The surface covered by this antibody Fv was a helical face rich in arginine and lysine, together with the neighbouring loops, on a type II toxin-antitoxin system HicA family toxin. All structures and binding effects described here were predicted by computation, and none was measured in a laboratory.

Target sequence: MPKLGPISLRVFIARMKKFGFAGPHQEGKHPYMVKETVTLTVPNPHDGEISQDLLIRLLRQAGITRAEWMNWEG

Starting design: VH: QVQLVQSGAEVKKPGSSVKVSCKASGYTFSFNMIHWVRQAPGQGLEWMGEIFPSYGITDYNQRFKGRVTITADESTSTAYMELSSLRSEDTAVYYCARPTERSILSIAIWGQGTLVTVSS VL: DIVMTQTPLSLSVTPGQPASISCRSSQSLEDYYEDSGLHWYLQKPGQSPQLLIYEISNRFSGVPDRFSGSGSGTDFTLKISRVEAEDVGVYYCMQSAGRTITFGQGTKLEIK

Modelled complex:
């Protein structure tokens, strides 16, 4: 079972879509994903990997609990 | 119609570099991953890396030890793969590919392939 | 890196008979967030690879329903319920659950 930790951008986008976010879209400088009224900017990590700290902040912004993220089945 | 069209075959000497292009059409290039996969003659498939074109964010197979550079040009909807310090074992067909919209985890639509031959 | 090992490496099948190809990962895909990142490809002679099954069991558009995929953890299977002449080629599994995407070594399917 994975721990909450670094993930690739590919994996991050895949999971956000499974949580019901649409996108990525781009109207301005940065691509974003959206679900209902929640908008989340797609991160631009240094080495293609989203750090644990960044992931925690993104999940908080997206309204996804750590439990939901770690135990999602589809 | 979604298409990936690659540049033509190349013959290279050991120690040189090759840059293969992959022109995308029929979809939003910027928001879809592009993968590069190669296949040596009579061998299987080997993933080289991926790019998210909007940011130019890349991730590479460590087997290439920094010899591969993948880039994207949003204005021309074209991805590039450059392999440096070529060796004879780099002789292969090089493919670009993208996932299906139903699964970003997949590799679904493939270019026609570009044969790169490395010989003295 | 996750090593994907296919068995058998070659398969000779009488038309109309079933075929089964196994793919085993060196590490459980359940160790990763996207543990359904296992896919199947067919490369017909002289062609680019084509996606058959994505995320374990989902048939890609246009793929006949005689193809099915299953499995979890370390063990995955592609089944062809009735092999036809057009199914000739090399089959690959691929995992994208890990950071580095890896393919199995391939299974060559021929008609007897």
């Amino acid at each position: 079972m994975p721990k909450l930790g670094p993930i690739s951008l590919r994996v991050f986008i895949a999971r956000m879509k499974k949580f019901g976010f649409a996108g990525p879209h781009q109207e301005g400088k940065h691509p974003y994903m959206v679900k209902e009224t929640v908008t989340l900017t797609v991160p631009n990590p240094h080495d293609g990997e989203i750090s644990q700290d960044l992931l925690i902040r993104l999940l908080r912004q997206a309204g996804i609990t750590r439990a939901e993220w770690m135990n999602w089945e589809g | 119609q979604v298409q990936l069209v690659q540049s033509g075959a190349e013959v290279k000497k050991p120690g040189s570099s090759v840059k293969v292009s992959c022109k995308a059409s029929g979809y939003t290039f910027s928001f879809n991953m592009i993968h590069w996969v190669r296949q040596a003659p009579g061998q299987g498939l080997e993933w080289m890396g991926e790019i998210f074109p909007s940011y130019g964010i890349t991730d590479y197979n460590q087997r290439f030890k920094g010899r591969v550079t993948i880039t994207a040009d949003e204005s021309t909807s074209t991805a590039y793969m450059e392999l440096s310090s070529l060796r004879s074992e780099d002789t292969a067909v090089y493919y670009c590919a993208r996932p299906t919209e139903r699964s970003i985890l997949s590799i679904a639509i493939w270019g026609q392939g570009t044969l790169v031959t490395v010989s003295s | 890196d996750i090593v994907m090992t296919q068995t058998p490496l070659s398969l000779s099948v009488t038309p109309g008979q079933p075929a089964s190809i196994s793919c085993r990962s060196s590490q459980s895909l359940e160790d990763y967030y996207e543990d359904s990142g296992l896919h199947w490809y067919l490369q017909k002679p002289g062609q680019s690879p084509q996606l058959l099954i994505y995320e374990i069991s989902n048939r890609f558009s246009g793929v006949p329903d005689r193809f099915s995929g299953s499995g979890s953890g370390t063990d995955f299977t592609l089944k062809i319920s009735r092999v036809e002449a057009e199914d000739v080629g090399v089959y690959y599994c691929m995992q994208s659950a890990g950071r580095t995407i890896t393919f199995g070594q391939g299974t060559k399917l021929e008609i007897k």

Numbering runs sequentially along each chain and follows no antibody scheme. Binder residues are always marked heavy or light, and residues without a chain name belong to the target.

In the starting model, target R10 projected from the helix between the two antibody chains. It formed a salt bridge with heavy E50, lay against heavy M33 and light I101, and hydrogen bonded to the backbone of CDR-L3. Further along the helix, CDR-H3 covered I13 and A14, while acidic light-chain residues paired with R15 and K18. CDR-H1 and CDR-H2 reached the target loops around P31. Each candidate added a single mutation to the current lead, initially the starting design, and was compared with it.

Light I101E ranked far worse than the starting design. The isoleucine had rested against target R10, and with glutamate there the complex could not be modelled reliably. An acid beside an arginine looks attractive, but R10 already had heavy E50 as a partner, so another carboxylate may have cost more in desolvation and repulsion than it returned.

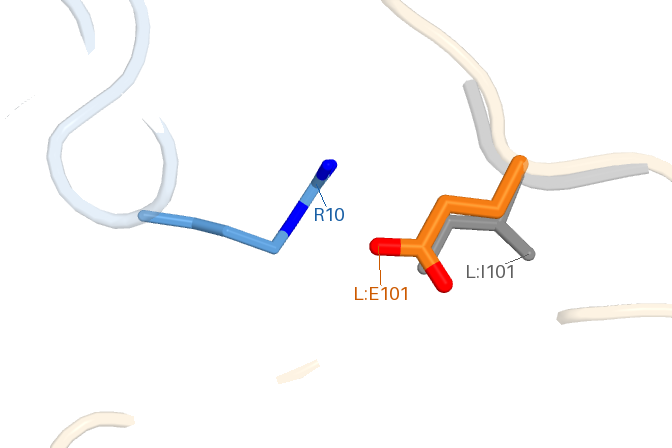
Light I101E is laid onto the earlier design's pose beside target R10, with the old side chain gray, the new one orange and the target blue. Here and below, any dashes link polar atoms that lie close in one sampled model; the text counts only contacts that most of the models share.

Heavy Y55L, in CDR-H2, left the ranking about where it was and was not kept. Tyrosine had lain across target P31, V42, P43 and N44 and hydrogen bonded to the V42 backbone, whereas leucine reached only P31. Elsewhere, heavy F31 let go of P24 and the backbone of light G98 gained a hydrogen bond to R10. The tyrosine's broad footprint was apparently worth less than its size suggested.

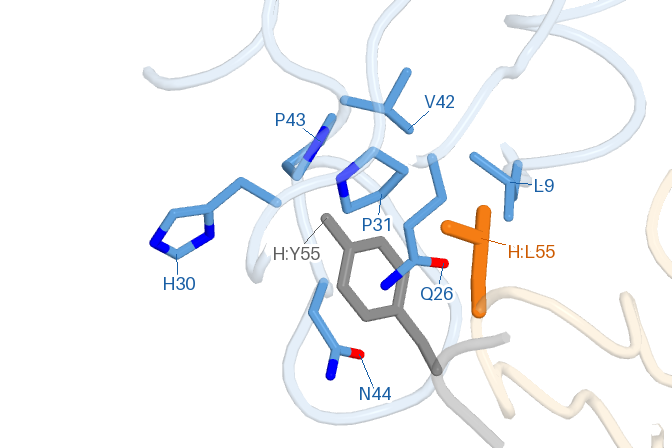
Heavy Y55L is shown with target P31, V42, P43 and N44.

For heavy L105K, in CDR-H3, the predicted effect was negative. Leucine had covered target A14, a small nonpolar spot on the helix, and the lysine candidate gave no trustworthy pose to inspect. A plausible reading is that it gave up a hydrophobic contact while bringing positive charge to an already basic surface.

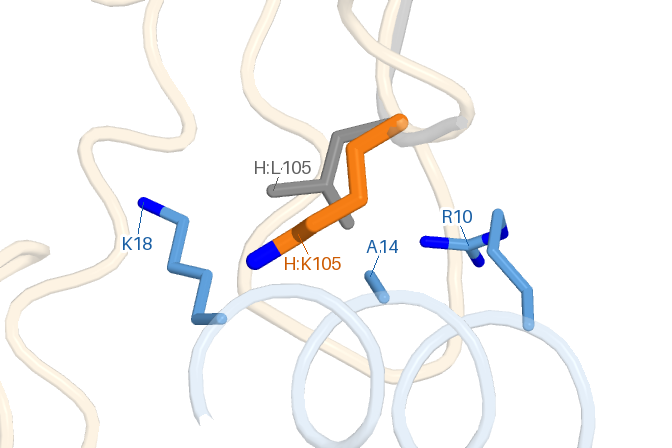
Heavy L105K appears beside target R10, A14 and K18.

The candidate carrying light Y33I, in CDR-L1, ranked better and became the current lead. Tyrosine had touched target P2, I7, V11, R15, W69 and M70 and hydrogen bonded to the backbones of K3 and G5. Isoleucine kept only the packing against R15, W69 and M70, along with the hydrogen bond from its own backbone to R15. Around it, light E34 moved its packing from A14 to V11, heavy I104 reached K17, and the light G98 backbone bonded to R10. The smaller side chain may have let the loops settle more comfortably on the helix, since its own reduced contacts did not account for the gain.

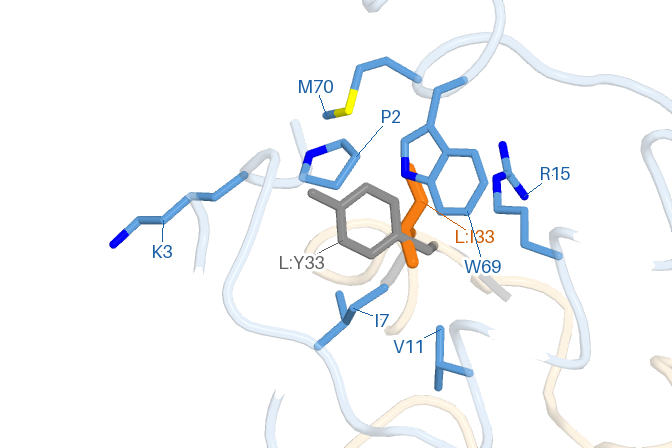
Light Y33I is drawn among target P2, K3, I7, V11, R15, W69 and M70.

Heavy I104D had a positive predicted effect and was carried forward with light Y33I. In the current lead, this CDR-H3 isoleucine had lain against target A14 and K17. Aspartate preserved both contacts and added a salt bridge to K17. The likely benefit was that a side chain of similar size now answered the charge of a lysine that had faced hydrocarbon at this position.

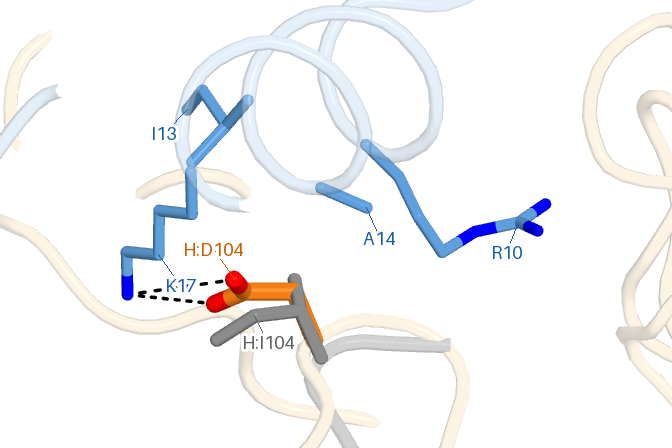
Heavy I104D is shown with target R10, I13, A14 and K17.

With heavy E50G, at the base of CDR-H2, the design ranked worse. Glutamate had both packed against target R10 and paired with its charge, while glycine made no lasting contact. Heavy D59 picked up a salt bridge to R10, and heavy F31 slipped off P24 and Q26 and bonded through its backbone to K17. The substitute salt bridge evidently did not make up the loss, which suggests that the placement of the acid mattered.

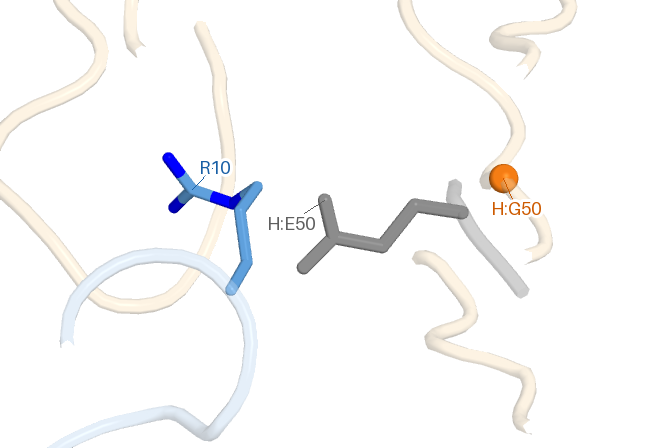
Heavy E50G is seen next to target R10.

Heavy F31H, in CDR-H1, made no appreciable difference, and the current lead stayed. Phenylalanine had lain along target P24, H25 and Q26 and touched P31. Histidine lost P31 but held the rest and added a hydrogen bond to the P24 backbone. Either flat ring seemed to suit this loop, with the polar bond perhaps offsetting the lost packing.

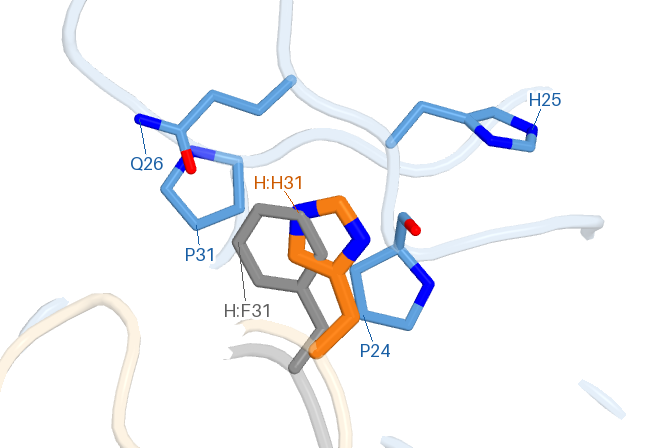
Heavy F31H is drawn with target P24, H25, Q26 and P31.

The predicted effect of light S36N was neutral, so serine was retained. In the current lead this CDR-L1 serine only grazed target K18, and the longer asparagine reached it with a hydrogen bond. Such a bond to a flexible lysine often does little more than replace one with water, which may be why nothing was gained.

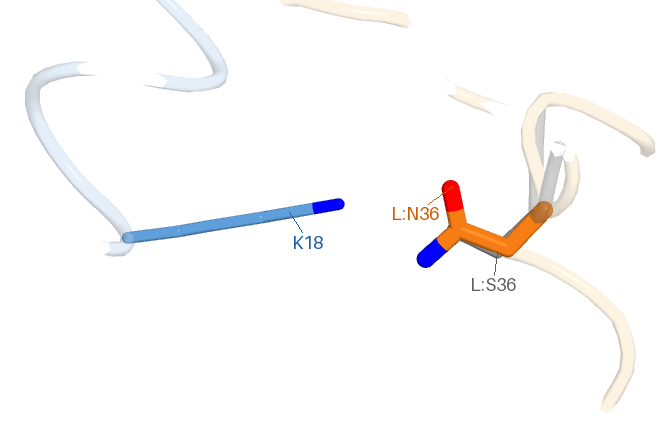
Light S36N appears alongside target K18.

Heavy E50R ranked far worse. The mutation removed the acid that had paired with target R10, and no dependable model of the complex emerged. A long, positive side chain would be expected to crowd and repel R10, which fits with charge reversal doing more damage here than the change to glycine.

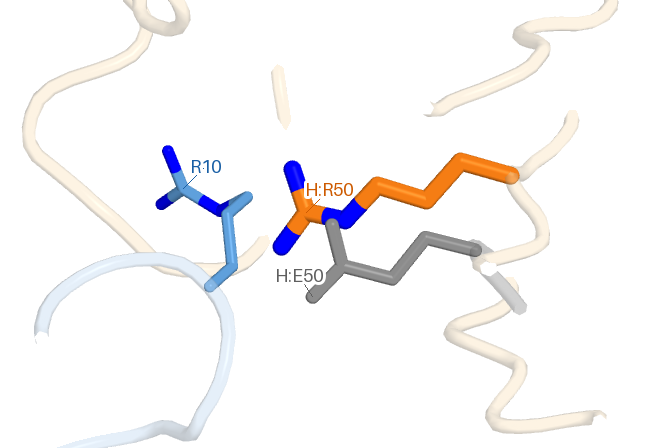
Heavy E50R is shown beside target R10.

Light I101Q, in CDR-L3, ranked level with the current lead and was set aside. Glutamine leaned on target R10 as isoleucine had, although heavy L105 lost touch with V11 and light R99 lost its backbone hydrogen bond to R10. The position therefore tolerated a neutral polar side chain, pointing to charge as the likelier trouble with the similarly shaped glutamate.

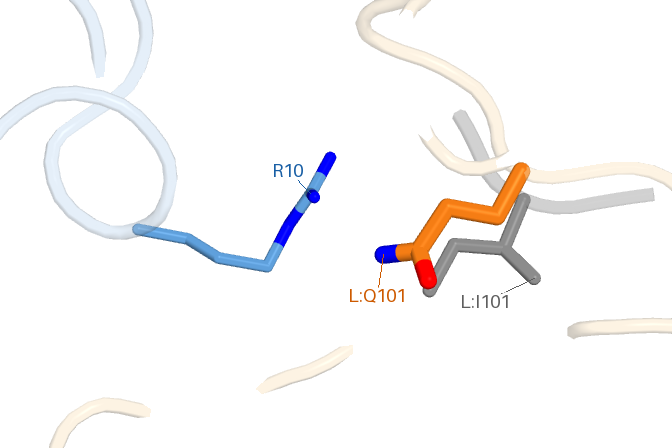
Light I101Q is drawn next to target R10.

Introducing light Y32P into CDR-L1 had a negative predicted effect. Tyrosine had only brushed target P2, whereas proline sat against M70 and N71, with a hydrogen bond from its backbone to N71. Its neighbours shifted as well: light I33 gained F19 but lost M70 and its backbone bond to R15, and light E34 left V11. Proline restricts the backbone, so it probably made its new contacts at the expense of the loop's overall fit.

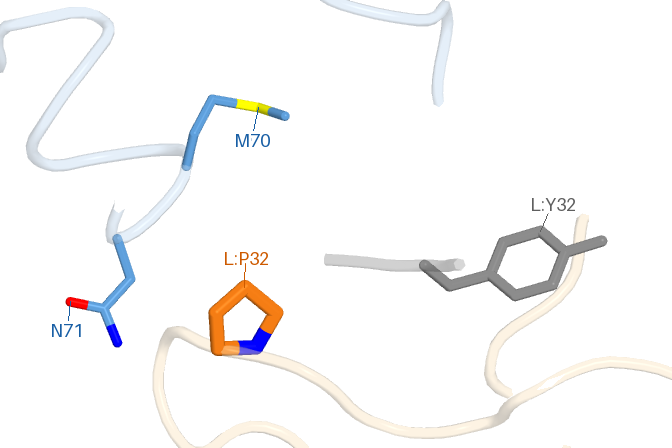
Light Y32P is shown with target M70 and N71, the old binder laid onto the new pose.

Heavy Y55K ranked better and joined light Y33I and heavy I104D in the current lead. Lysine gave up the tyrosine's contacts with target V42, P43 and N44, lay along H30 and P31, and hydrogen bonded to the backbone of K29. Nearby, heavy D59 gained G48 and heavy I57 lost P45. Leucine had also kept P31 without improving the ranking, so removing the ring was probably not enough. The advantage more likely came from a flexible chain that could pack along this loop and offer its amino group to a backbone carbonyl.

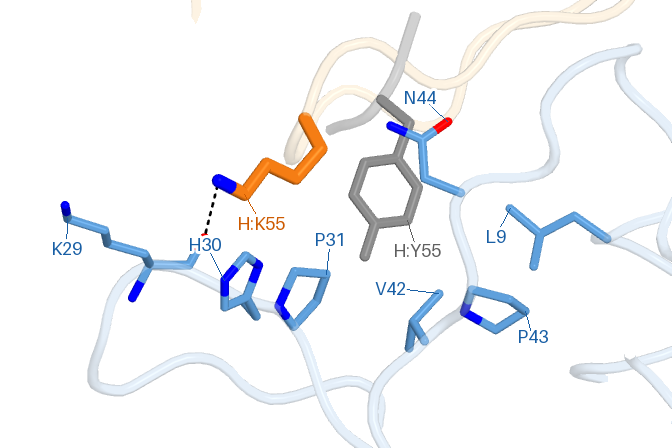
Heavy Y55K appears among target K29, H30, P31, V42, P43 and N44.

Light I101E, tried on this new background, had a strongly negative predicted effect. This time there was a pose to read, in which glutamate kept the packing against target R10 and even formed a salt bridge with it, while heavy D59 lost G48. Those contacts did not explain so large a fall. As before, the cost may have lain in confining another acid near an arginine already paired with heavy E50.

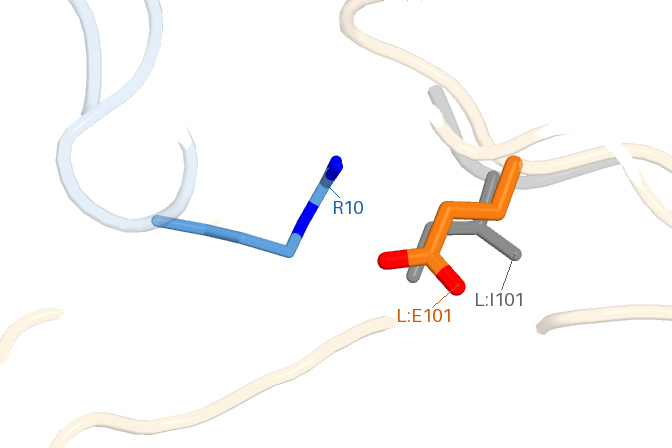
Light I101E is seen with target R10.

The heavy F52Y candidate ranked worse. This CDR-H2 phenylalanine had sat on a nonpolar patch formed by target L9, I13, P24 and P31. Tyrosine held most of it but lost P31, while heavy I57 regained P45. The added hydroxyl was presumably awkward to accommodate in such a hydrophobic spot.

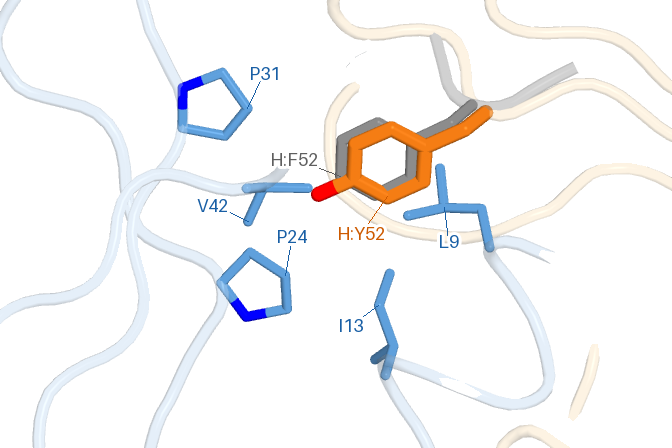
Heavy F52Y is drawn with target L9, I13, P24, P31 and V42.

Light E34A ranked about the same and was not adopted. This CDR-L1 glutamate had formed salt bridges with target R15 and K18 in the starting design, but in the current lead it merely touched P2. Alanine touched V11 instead, light I33 picked up P2 and V11, and heavy I57 regained P45. In this arrangement of the loop, the acid appeared dispensable.

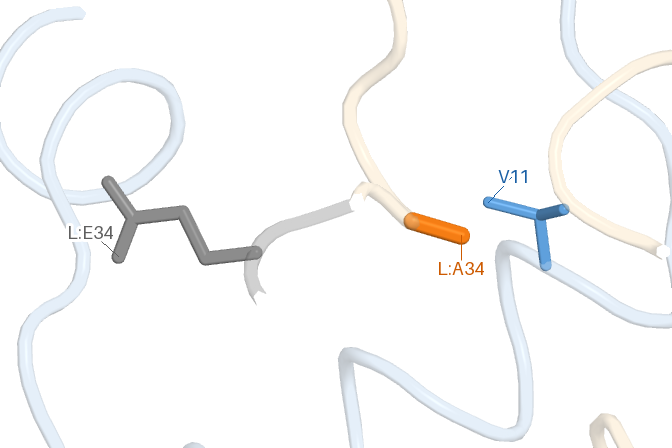
Light E34A is shown near target V11, with the old binder laid onto the new pose.

At the same position, light E34W had a negative predicted effect. Tryptophan exchanged the contact with target P2 for packing against R15 and K18. Since alanine had been tolerated, the lost charge was an unlikely cause, and the bulky ring may simply have fitted poorly between the loop and the helix.

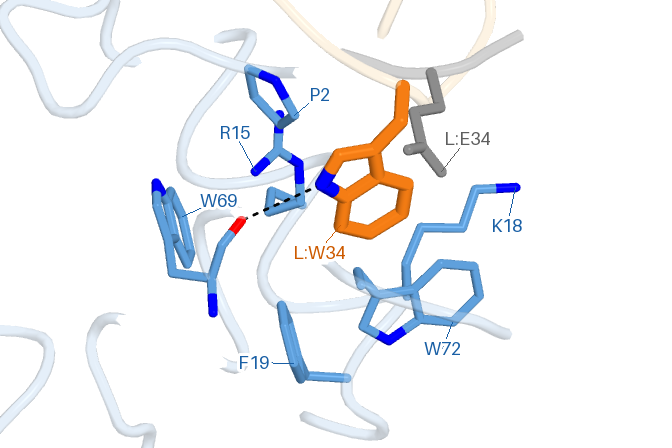
Light E34W appears with target P2, R15, K18, F19, W69 and W72.

Light S96Q, in CDR-L3, ranked far worse. Serine had held target R10 through a backbone hydrogen bond. Glutamine kept that bond and added packing and a side-chain hydrogen bond to the same arginine, while heavy I57 regained P45. The contacts alone gave no reason for the drop, though a longer side chain could have strained the close surroundings of R10.

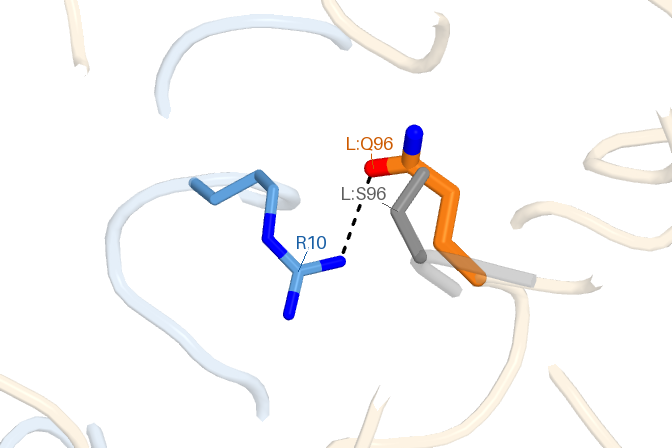
Light S96Q is drawn beside target R10.

The best design overall combined light Y33I, heavy I104D and heavy Y55K. It ranked far better than the starting design, and its interface was predicted with confidence.

Final design: VH: QVQLVQSGAEVKKPGSSVKVSCKASGYTFSFNMIHWVRQAPGQGLEWMGEIFPSKGITDYNQRFKGRVTITADESTSTAYMELSSLRSEDTAVYYCARPTERSDLSIAIWGQGTLVTVSS VL: DIVMTQTPLSLSVTPGQPASISCRSSQSLEDYIEDSGLHWYLQKPGQSPQLLIYEISNRFSGVPDRFSGSGSGTDFTLKISRVEAEDVGVYYCMQSAGRTITFGQGTKLEIK

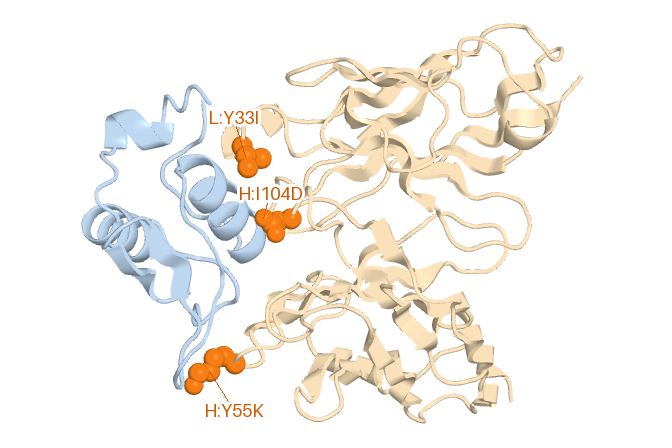
The whole final complex is shown with the target pale blue, the binder pale orange, and the side chains of light Y33I, heavy I104D and heavy Y55K as orange spheres.

Taken together, the predictions favored a binder built around target R10, with the acid at heavy E50, packing from heavy M33 and an uncharged residue at light 101, and backbone hydrogen bonds from light S96, G98 and R99, the last also pairing with target E49. Beside that site they favored nonpolar side chains, with heavy F52 on L9, I13, P24 and P31, and heavy L105 over V11 and A14. Isoleucine was preferred to tyrosine at light 33, where it finally lay against A14, R15 and K18. New charges helped where they had a partner of their own, as with aspartate at heavy 104 for K17 and lysine at heavy 55 for the K29 backbone. Heavy 31 and light 36 each tolerated a conservative change.

The predictions argued against removing or reversing the charge at heavy 50, placing an acid at light 101 or a lysine at heavy 105, and adding a hydroxyl at heavy 52. They also disfavored proline at light 32 and extra bulk at light 34 or light 96. Several of those mutations made new contacts and still ranked worse, so on this surface an added contact was a poor guide to predicted binding unless the side chain's size and charge also suited its surroundings.